An antibody Fv against a Pseudomonadaceae nitrite transporter

Our target was this nitrite transporter sequence, possibly one domain of the protein: MNIDKYTLGAYVEGGRLWPHVDCYGLVLEVRRDLGLPDWPEWAEMRKADGGFARACEEMIQTSVTRCAAEHGAVAAAYRGRVQDHVAIVLEVAGALEVLEINPKRNVSLTPLRRFERRFSRVEYYR

Our starting antibody was this: VH: EVQLVQSGAEVKKPGASVKVSCKASGYTIKNHIMHWVRQAPGQGLEWIGYIYPGEDITTYRRKFQGRVTMTADTSTSTVYMELSSLRSEDTAVYYCARRINLLRDNGPSYWGQGTLVTVSS VL: DVQVTQSPSSLSASVGDRVTITCRSSQSSDDDSIFNRLSWYLHKPGKAPQLLIYEVSKRASGVPDRFSGSGSGTDFTLTISSLQPEDFATYYCQQDYAGKWTFGQGTKVEIK

Co-folded model of the target and the binder:
């Protein structure tokens, strides 16, 4: 998997246009690059007003299929009751890693188990 | 096998422009960052900027902003770096270099052979 | 902009000597970030630069095991455990920060 492009990401809350994206914007861009079906952009949804969490919950209930952590799966991460982060699972050199973007750290690639320990619950979807 | 082959040496006068080419083979340039680096006589390596051809993203070192333009032609697998308003201090060997594809991949670095640009009055 | 400072600027050593070159960056680096990486290059006159070490401590393919890298945060070290005649060259540390490259000023290693 070539991840060269993703090292150029720059976090922007609500961002949907590469390289200026938020956590969901990164997921959409990676899905496009993997040739997966487009998901809604939710251009007006933000974490701060709860809109992102509501949109994610609605999509989980209606449009996506729960799966194991696998290449191309979207990780939906929860802190307590709130779903507030998404990332994407990639197979890199035979190991599963989680590609994500955050305001301060920006783009990172984290071993699956370490990513999961940062949250109370992580669920995977395709 | 990945190879980067650059255009030949150039002699220019101050105020002119130079356009150096870097022809890639063995991979698809659309999906990889291409860097340009130079070395003036007696000096260290100096990064100029990069292009990511797939999204037409470029970033230039501030020193070169306004004088450098990087472009790519994916149909010929060629990346270009054009430097304008040349000065004598722009005399250097110019390299294209592919950014290594990261993480758990122990792949080699890929550099062009270098292009000598001489700027003399 | 990221600043990278290398030390020493030059050194003379004999074949078989242990050589240590240091690099300090204004930007901290860690092993999870693909946004920020530190590498070491070897450069000989008339040749393109050659990658020696990537991600602080990983040897590139074909690089002899006498070359090693270490460090964390802002301070990094390249070590050549037993200098060979072919190791005379200029060595550069290089930081990749969000695709932007910054080279140290170089360390010229001269072999007697």
């Amino acid at each position: 998997m070539n991840i060269d492009k993703y090292t150029l990401g720059a976090y922007v809350e609500g961002g949907r246009l590469w390289p200026h994206v938020d956590c969901y914007g990164l997921v959409l861009e990676v899905r496009r690059d993997l040739g997966l079906p487009d998901w809604p952009e939710w251009a007006e949804m933000r974490k701060a007003d709860g809109g992102f969490a509501r949109a994610c919950e609605e999509m989980i209930q209606t449009s996506v299929t729960r799966c194991a952590a696998e290449h191309g799966a979207v990780a939906a991460a929860y802190r307590g009751r709130v779903q507030d982060h998404v990332a994407i699972v990639l197979e890199v050199a035979g190991a599963l890693e989680v590609l994500e973007i955050n305001p301060k750290r920006n783009v990172s690639l984290t071993p699956l188990r370490r990513f999961e320990r940062r949250f109370s619950r992580v669920e995977y979807y395709r | 096998e990945v190879q980067l082959v650059q255009s030949g040496a150039e002699v220019k006068k101050p105020g002119a422009s130079v356009k150096v080419s870097c022809k890639a083979s063995g991979y698809t340039i659309k999906n990889h960052i291409m860097h340009w680096v130079r070395q003036a006589p007696g000096q260290g390596l100096e990064w100029i900027g990069y292009i990511y051809p797939g999204e037409d993203i470029t970033t230039y070192r501030r020193k070169f902003q306004g004088r450098v333009t990087m472009t790519a032609d994916t149909s010929t697998s060629t990346v270009y770096m054009e430097l304008s308003s040349l000065r004598s201090e722009d005399t250097a060997v110019y390299y294209c270099a592919r950014r290594i594809n990261l993480l758990r991949d122990n792949g080699p670095s890929y550099w062009g052979q270098g292009t000598l640009v001489t700027v003399s009055s | 902009d990221v600043q990278v400072t290398q030390s020493p600027s030059s050194l003379s050593a004999s074949v078989g000597d242990r050589v240590t070159i240091t690099c300090r960056s204004s930007q901290s680096s860690d092993d999870d970030s693909i946004f920020n990486r530190l590498s070491w290059y070897l450069h000989k006159p008339g040749k393109a630069p050659q990658l020696l070490i990537y991600e602080v401590s990983k040897r590139a393919s074909g690089v002899p095991d006498r070359f090693s890298g270490s460090g964390s945060g802002t301070d990094f070290t390249l070590t050549i455990s037993s200098l060979q005649p072919e190791d005379f060259a200029t060595y550069y540390c290089q930081q990749d920060y969000a695709g932007k490259w910054t080279f140290g000023q170089g360390t010229k290693v001269e072999i007697k």

Antibody residues carry HC or LC, for heavy or light chain, and all others are the target's; numbering is sequential along each chain. Initially, HC loops met the helix bearing Asp4, Lys5, Thr7 and Leu8, while the first LC loop lay against Arg105, Val107 and Leu109. Every structure and binding verdict here was computed, not measured.

Trial 1 changed HC arginine 104 to lysine, LC alanine 98 to proline and LC glycine 99 to glutamine. The arginine had touched Val92 and paired with Glu97; the others grazed the helix. The variant's predicted grip was looser than that of the reference, our best design so far. The lysine found no lasting partner, perhaps missing arginine's reach, although the glutamine met Thr7.

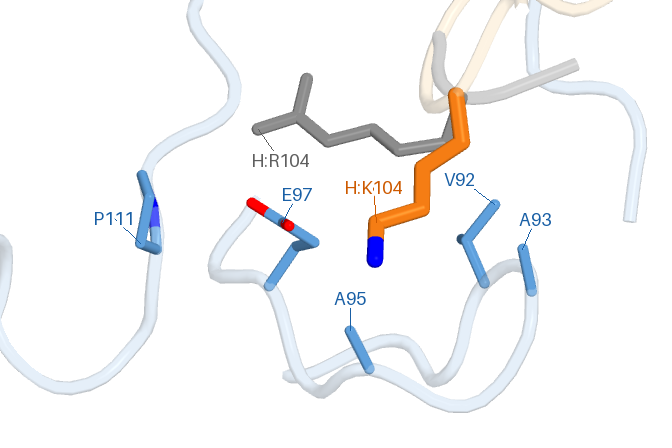
HC arginine 104 (gray) to lysine (orange), near target Val92 and Glu97 (blue). Here and below, any dashes link polar atoms that lie close in one sampled model; some don't hold up in repeat predictions, and the text doesn't count them.

Trial 2 changed LC aspartate 32 and LC isoleucine 34 to phenylalanine. The aspartate had paired with Arg105 and Arg114; the isoleucine touched Ile3, Thr7 and Val107. Predicted binding was essentially unaffected, and the reference stayed. LC Phe34 added Tyr6 and Leu109, but the aspartate's salt bridges vanished, so gains and losses may have cancelled.

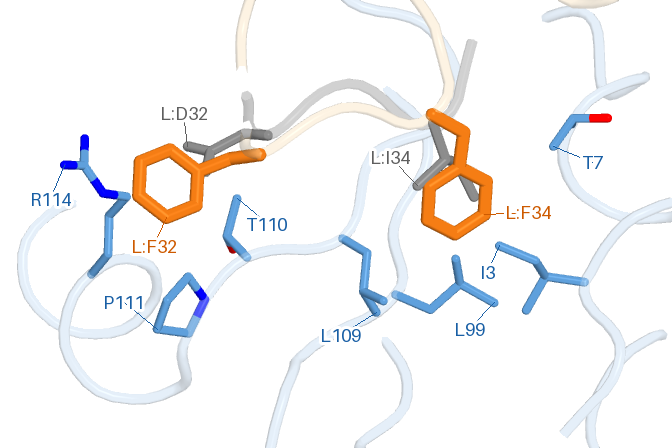
LC aspartate 32 and isoleucine 34 to phenylalanine, near Ile3, Leu109 and Arg114.

Trial 3 took HC tyrosine 52 to aspartate and HC glutamate 55 to glutamine. The tyrosine had rested on Lys5 and Leu8, and the glutamate paired with Lys5. Per the model, recognition was probably severely impaired. No reliable arrangement emerged; losing both the ring and the salt bridge may have unseated this loop.

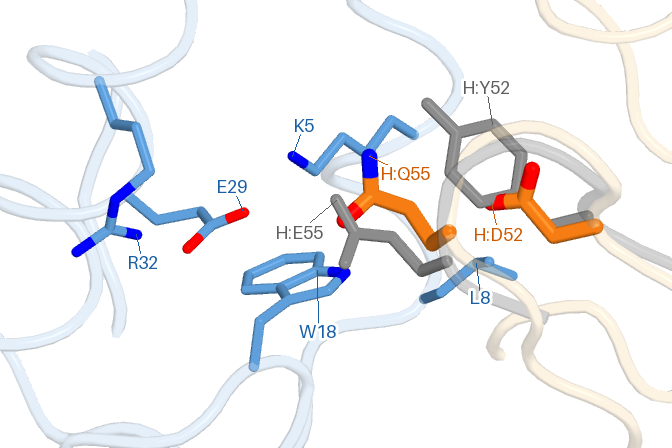
HC tyrosine 52 to aspartate and glutamate 55 to glutamine, near Lys5 and Leu8.

Trial 4 combined HC glutamate 55 to phenylalanine with HC arginine 99 to serine, replacing the charge partners of Lys5 and Asp4. When modeled, the complex was greatly destabilized. The antibody's placement was uncertain, plausibly because neither replacement could complement the helix's charges.

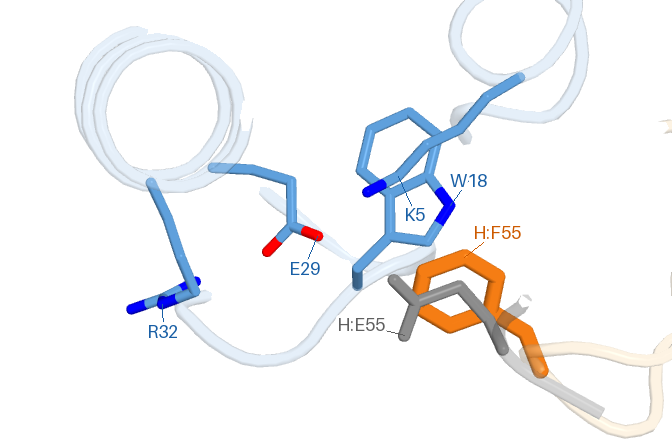
HC glutamate 55 to phenylalanine, near Lys5 and Trp18.

Trial 5 changed HC isoleucine 57 to leucine and HC asparagine 101 to phenylalanine. The isoleucine had touched Pro19; the asparagine skimmed Met1 through Asp4. The predicted grip tightened, and this became the reference. The leucine kept Pro19, while the phenylalanine settled against Thr7, suggesting that a ring covered the helix better than a small amide.

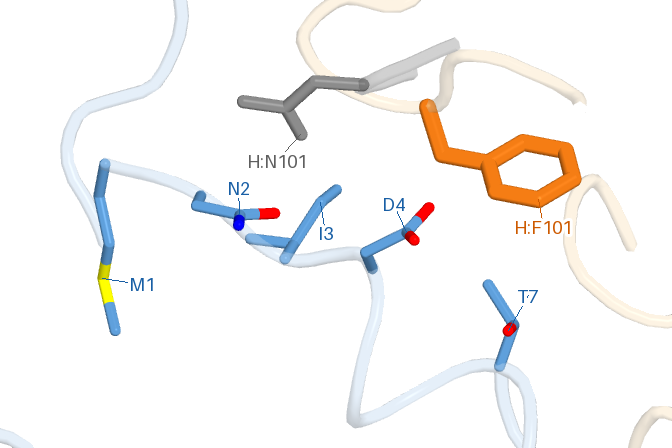
HC asparagine 101 to phenylalanine, near Ile3, Asp4 and Thr7.

Trial 6 tried LC glutamine 27 to tryptophan and LC alanine 98 to asparagine. The glutamine had brushed Lys104, and the alanine Thr7 through Ala10. Computed binding was far worse. There was no dependable structure, and such faint original contacts did not explain the drop.

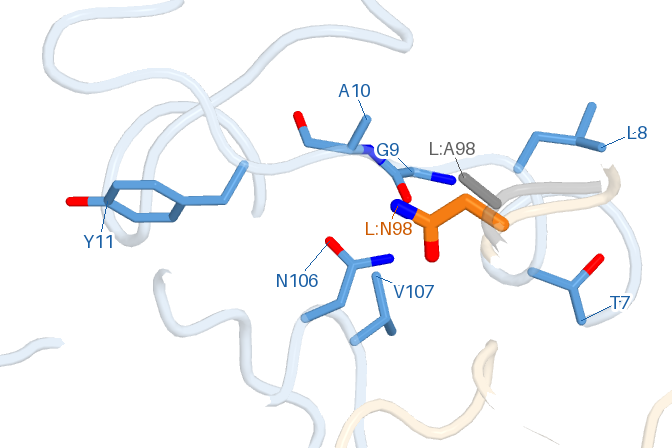
LC alanine 98 to asparagine, overlaid on the earlier complex near Thr7, Ala10 and Asn106.

Trial 7 took LC isoleucine 34 to tyrosine and LC phenylalanine 35 to leucine. In the reference, these touched Leu109 and Thr7 respectively. Per the model, the pair probably enhanced recognition, and both were carried forward. The tyrosine reached Leu109 and Pro111, and the leucine lay along Val107, Ser108 and Leu109, perhaps covering that largely hydrophobic strand more fully.

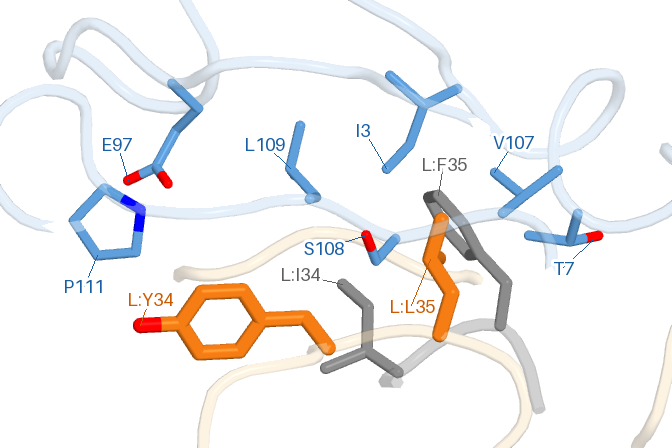
LC isoleucine 34 to tyrosine and phenylalanine 35 to leucine, near Val107, Leu109 and Pro111.

Trial 8 changed HC isoleucine 33 to leucine and LC glycine 99 to serine. The isoleucine had sat against Asp4 and Leu8; the glycine shared a backbone hydrogen bond with Thr7. The modeled complex was sharply destabilized. No trustworthy placement remained, perhaps because this close approach to the helix tolerated little change in shape.

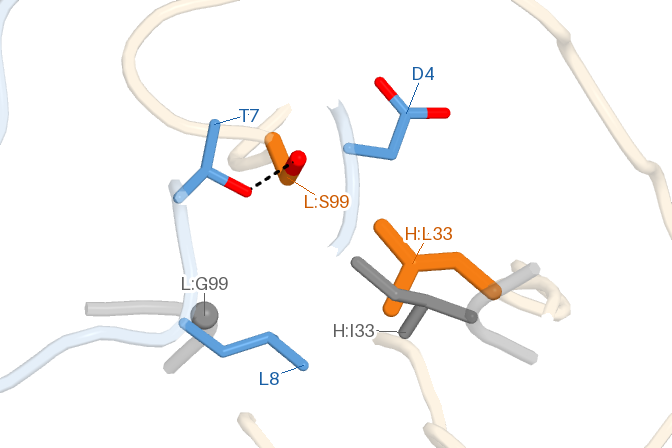
HC isoleucine 33 to leucine and LC glycine 99 to serine, near Asp4, Thr7 and Leu8.

Trial 9 made three mutations: HC histidine 32 to serine, LC leucine 35 to tryptophan and LC tyrosine 97 to methionine. The histidine had hydrogen-bonded to Asp4, the leucine lined the strand, and the tyrosine contacted Lys104 and Asn106. The predicted grip was tighter, making this the reference. The tryptophan spanned Ile3, Thr7, Ser108 and Leu109, the methionine met Arg105 and Asn106, and the serine only grazed Asp4. LC Ser33 and LC Arg37 gained hydrogen bonds to the strand. Bridging helix and strand may have helped, though no mutation was tested alone.

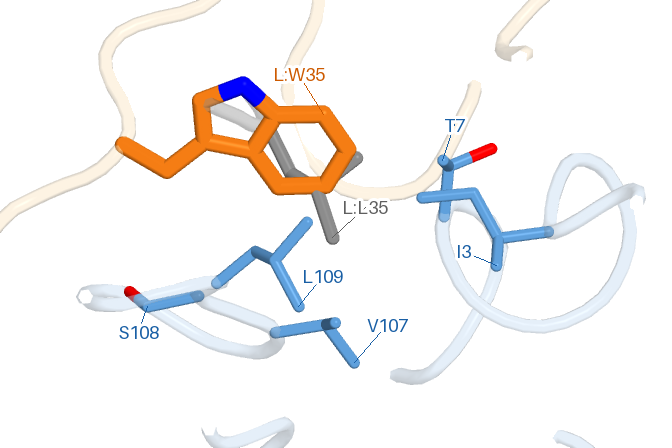
LC leucine 35 to tryptophan, with the earlier antibody superimposed, near Ile3, Thr7 and Leu109.

Trial 10 changed HC serine 32 and LC aspartate 31 to glutamate. The serine had grazed Asp4; the aspartate paired with Arg105. Predicted binding was much worse. The antibody shifted: HC Glu32 bonded to Asn2, but LC Glu31 lost Arg105 and HC Glu55 lost Lys5. Those broken salt bridges likely outweighed the gains.

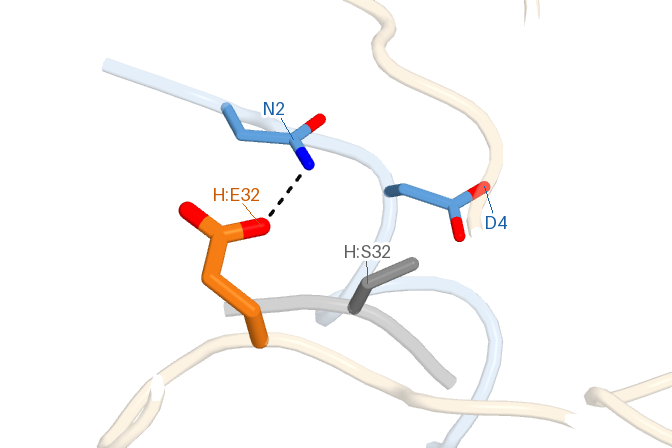
HC serine 32 to glutamate, near Asn2 and Asp4.

Trial 11 took LC aspartate 31 to glutamine and LC arginine 37 to tryptophan. The aspartate had paired with Arg105; the arginine touched Thr7 and bonded to Val107's backbone. Per the model, recognition probably suffered greatly. Of those contacts only the Thr7 packing survived, suggesting that bulk could not replace the polar links.

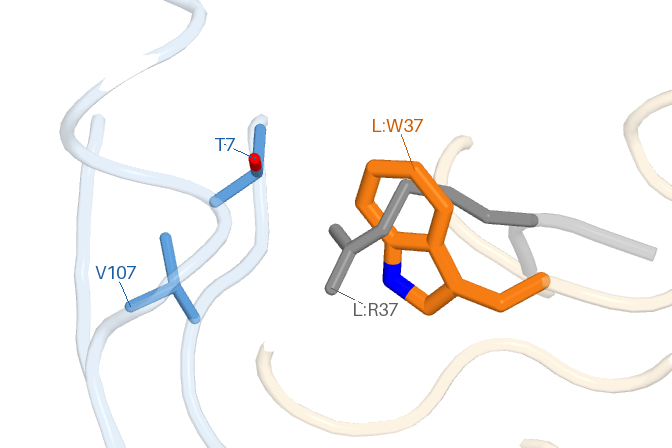
LC arginine 37 to tryptophan, near Thr7 and Val107.

Trial 12 tried HC phenylalanine 101 to tyrosine and LC serine 33 to histidine. The phenylalanine had contacted Ile3, Asp4 and Thr7; the serine, Thr110 and Arg118. The modeled complex was about as stable, so the reference stood. The tyrosine retained Thr7 and a backbone bond to Asp4, while the histidine exchanged Thr110 for Arg105, apparently an even trade overall.

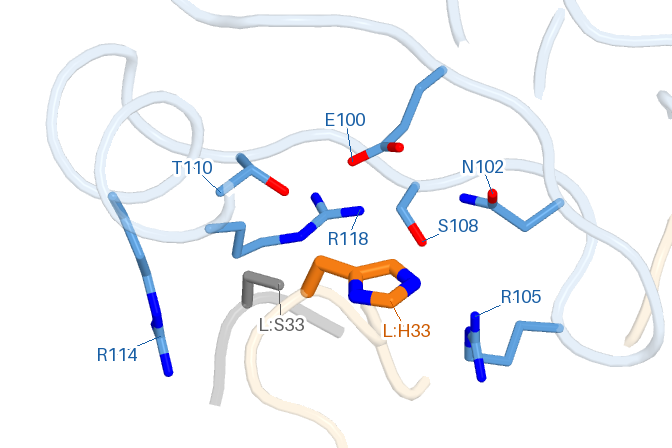
LC serine 33 to histidine, near Arg105, Thr110 and Arg118.

Trial 13 combined HC serine 32 to arginine with LC alanine 98 to leucine. The serine had skimmed Asp4, and the alanine rested against Ala10. The predicted grip was far looser. No convincing complex formed, leaving crowding by the larger side chains only a guess.

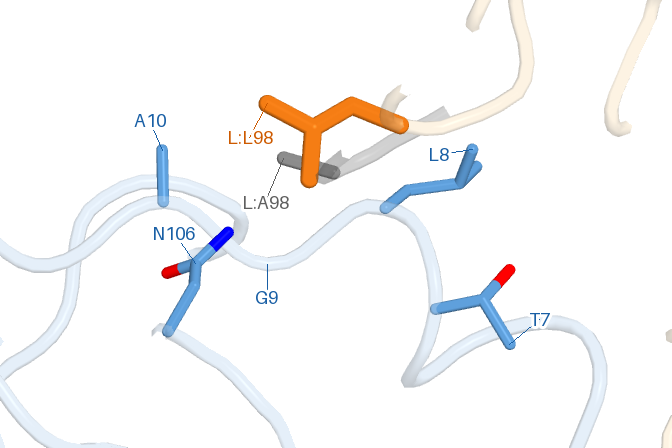
LC alanine 98 to leucine, near Thr7, Ala10 and Asn106.

Trial 14 changed HC tyrosine 52 to leucine, HC leucine 103 to phenylalanine and LC tyrosine 34 to threonine. The first had touched Lys5 and Leu8, the second Val92, the third Arg105. Computed binding was worse. Both HC replacements kept their partners, and the phenylalanine added Glu97 and Leu109. However, the threonine scarcely reached Arg105 and LC Asp31 lost its salt bridge, so a loosened LC loop may have been responsible.

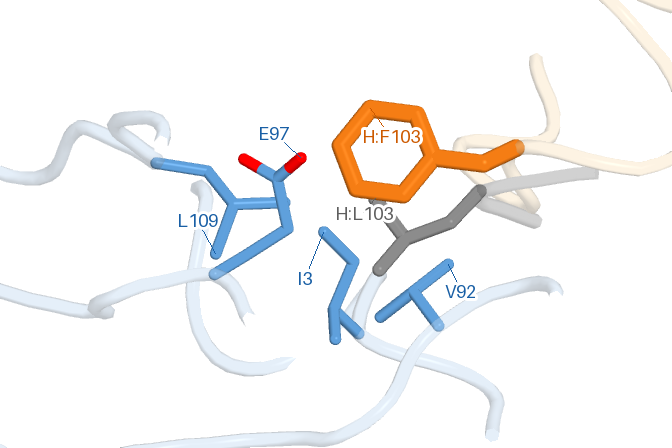
HC leucine 103 to phenylalanine, near Val92, Glu97 and Leu109.

Trial 15 took HC glutamate 55 to aspartate and LC tryptophan 35 to threonine. The glutamate had paired with target Lys5 and Arg32; the tryptophan spanned helix and strand. Per the model, this probably impaired recognition. The aspartate kept only the Lys5 bridge and the threonine held nothing steadily, as though both were too short.

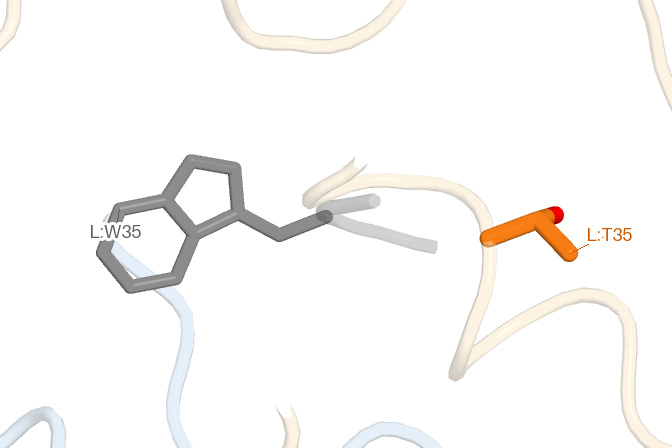
LC tryptophan 35 to threonine, with the earlier antibody superimposed and no target residue near enough to draw.

Trial 16 paired HC serine 32 to arginine with HC glutamate 55 to aspartate. Again, the serine had grazed Asp4, and the glutamate bridged to target Lys5 and Arg32. When modeled, the complex was destabilized. The new arginine engaged Asn2 and Asp4, but the bridge to target Arg32 and LC Arg37's bond to Val107 disappeared, possibly costing more than was gained.

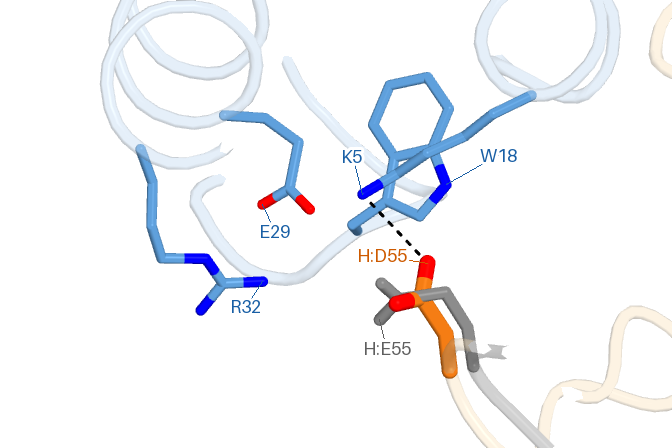
HC glutamate 55 to aspartate, near target Lys5, Glu29 and Arg32.

Trial 17 changed HC serine 32 to tryptophan and LC serine 33 to glycine. The former had brushed Asp4; the latter touched Arg118 and bonded to Thr110. Predicted binding was far worse. The tryptophan lay against Asn2 and Asp4, but the glycine lost both of the serine's partners, perhaps by making its loop too flexible.

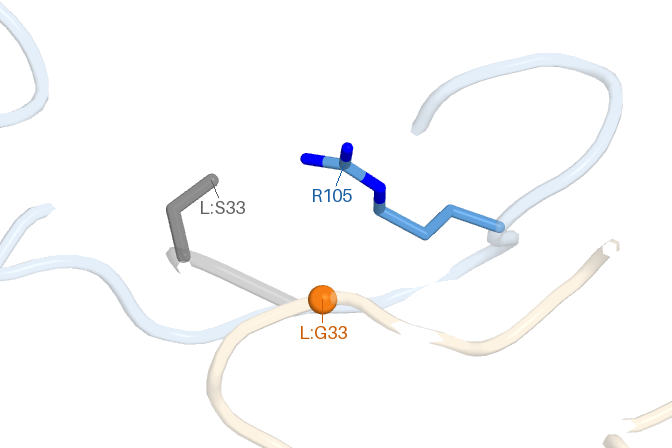
LC serine 33 to glycine, with the earlier antibody superimposed, near Arg105.

The best design came from trial 9, retained the mutations of trials 5 and 7, and was predicted to bind far better than the start: VH: EVQLVQSGAEVKKPGASVKVSCKASGYTIKNSIMHWVRQAPGQGLEWIGYIYPGEDLTTYRRKFQGRVTMTADTSTSTVYMELSSLRSEDTAVYYCARRIFLLRDNGPSYWGQGTLVTVSS VL: DVQVTQSPSSLSASVGDRVTITCRSSQSSDDDSYWNRLSWYLHKPGKAPQLLIYEVSKRASGVPDRFSGSGSGTDFTLTISSLQPEDFATYYCQQDMAGKWTFGQGTKVEIK

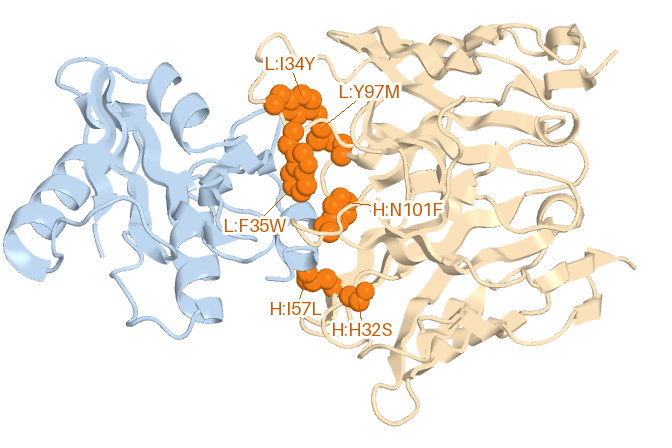
The final complex, with the target pale blue, the antibody pale orange and the mutated side chains as orange spheres.

So what did this target want? Mutations always came in groups, so these preferences were inferred. The predictions favored hydrophobic cover on the helix from HC Ile33, HC Tyr50, HC Tyr52 and an aromatic ring at HC 101, with LC Trp35 reaching across to the strand. Around that core they favored matched charges: a long acidic side chain at HC 55 for target Lys5 and Arg32, and aspartates at LC 30 and LC 31 for Arg105. Hydrogen bonds from LC Ser33, LC Arg37 and LC Gly99 completed the fit.

They favored keeping HC 32, LC 98 and LC 99 small, and avoiding mutations that shortened HC Glu55, put a small residue at LC 35 or broke the first LC loop's polar links without compensation.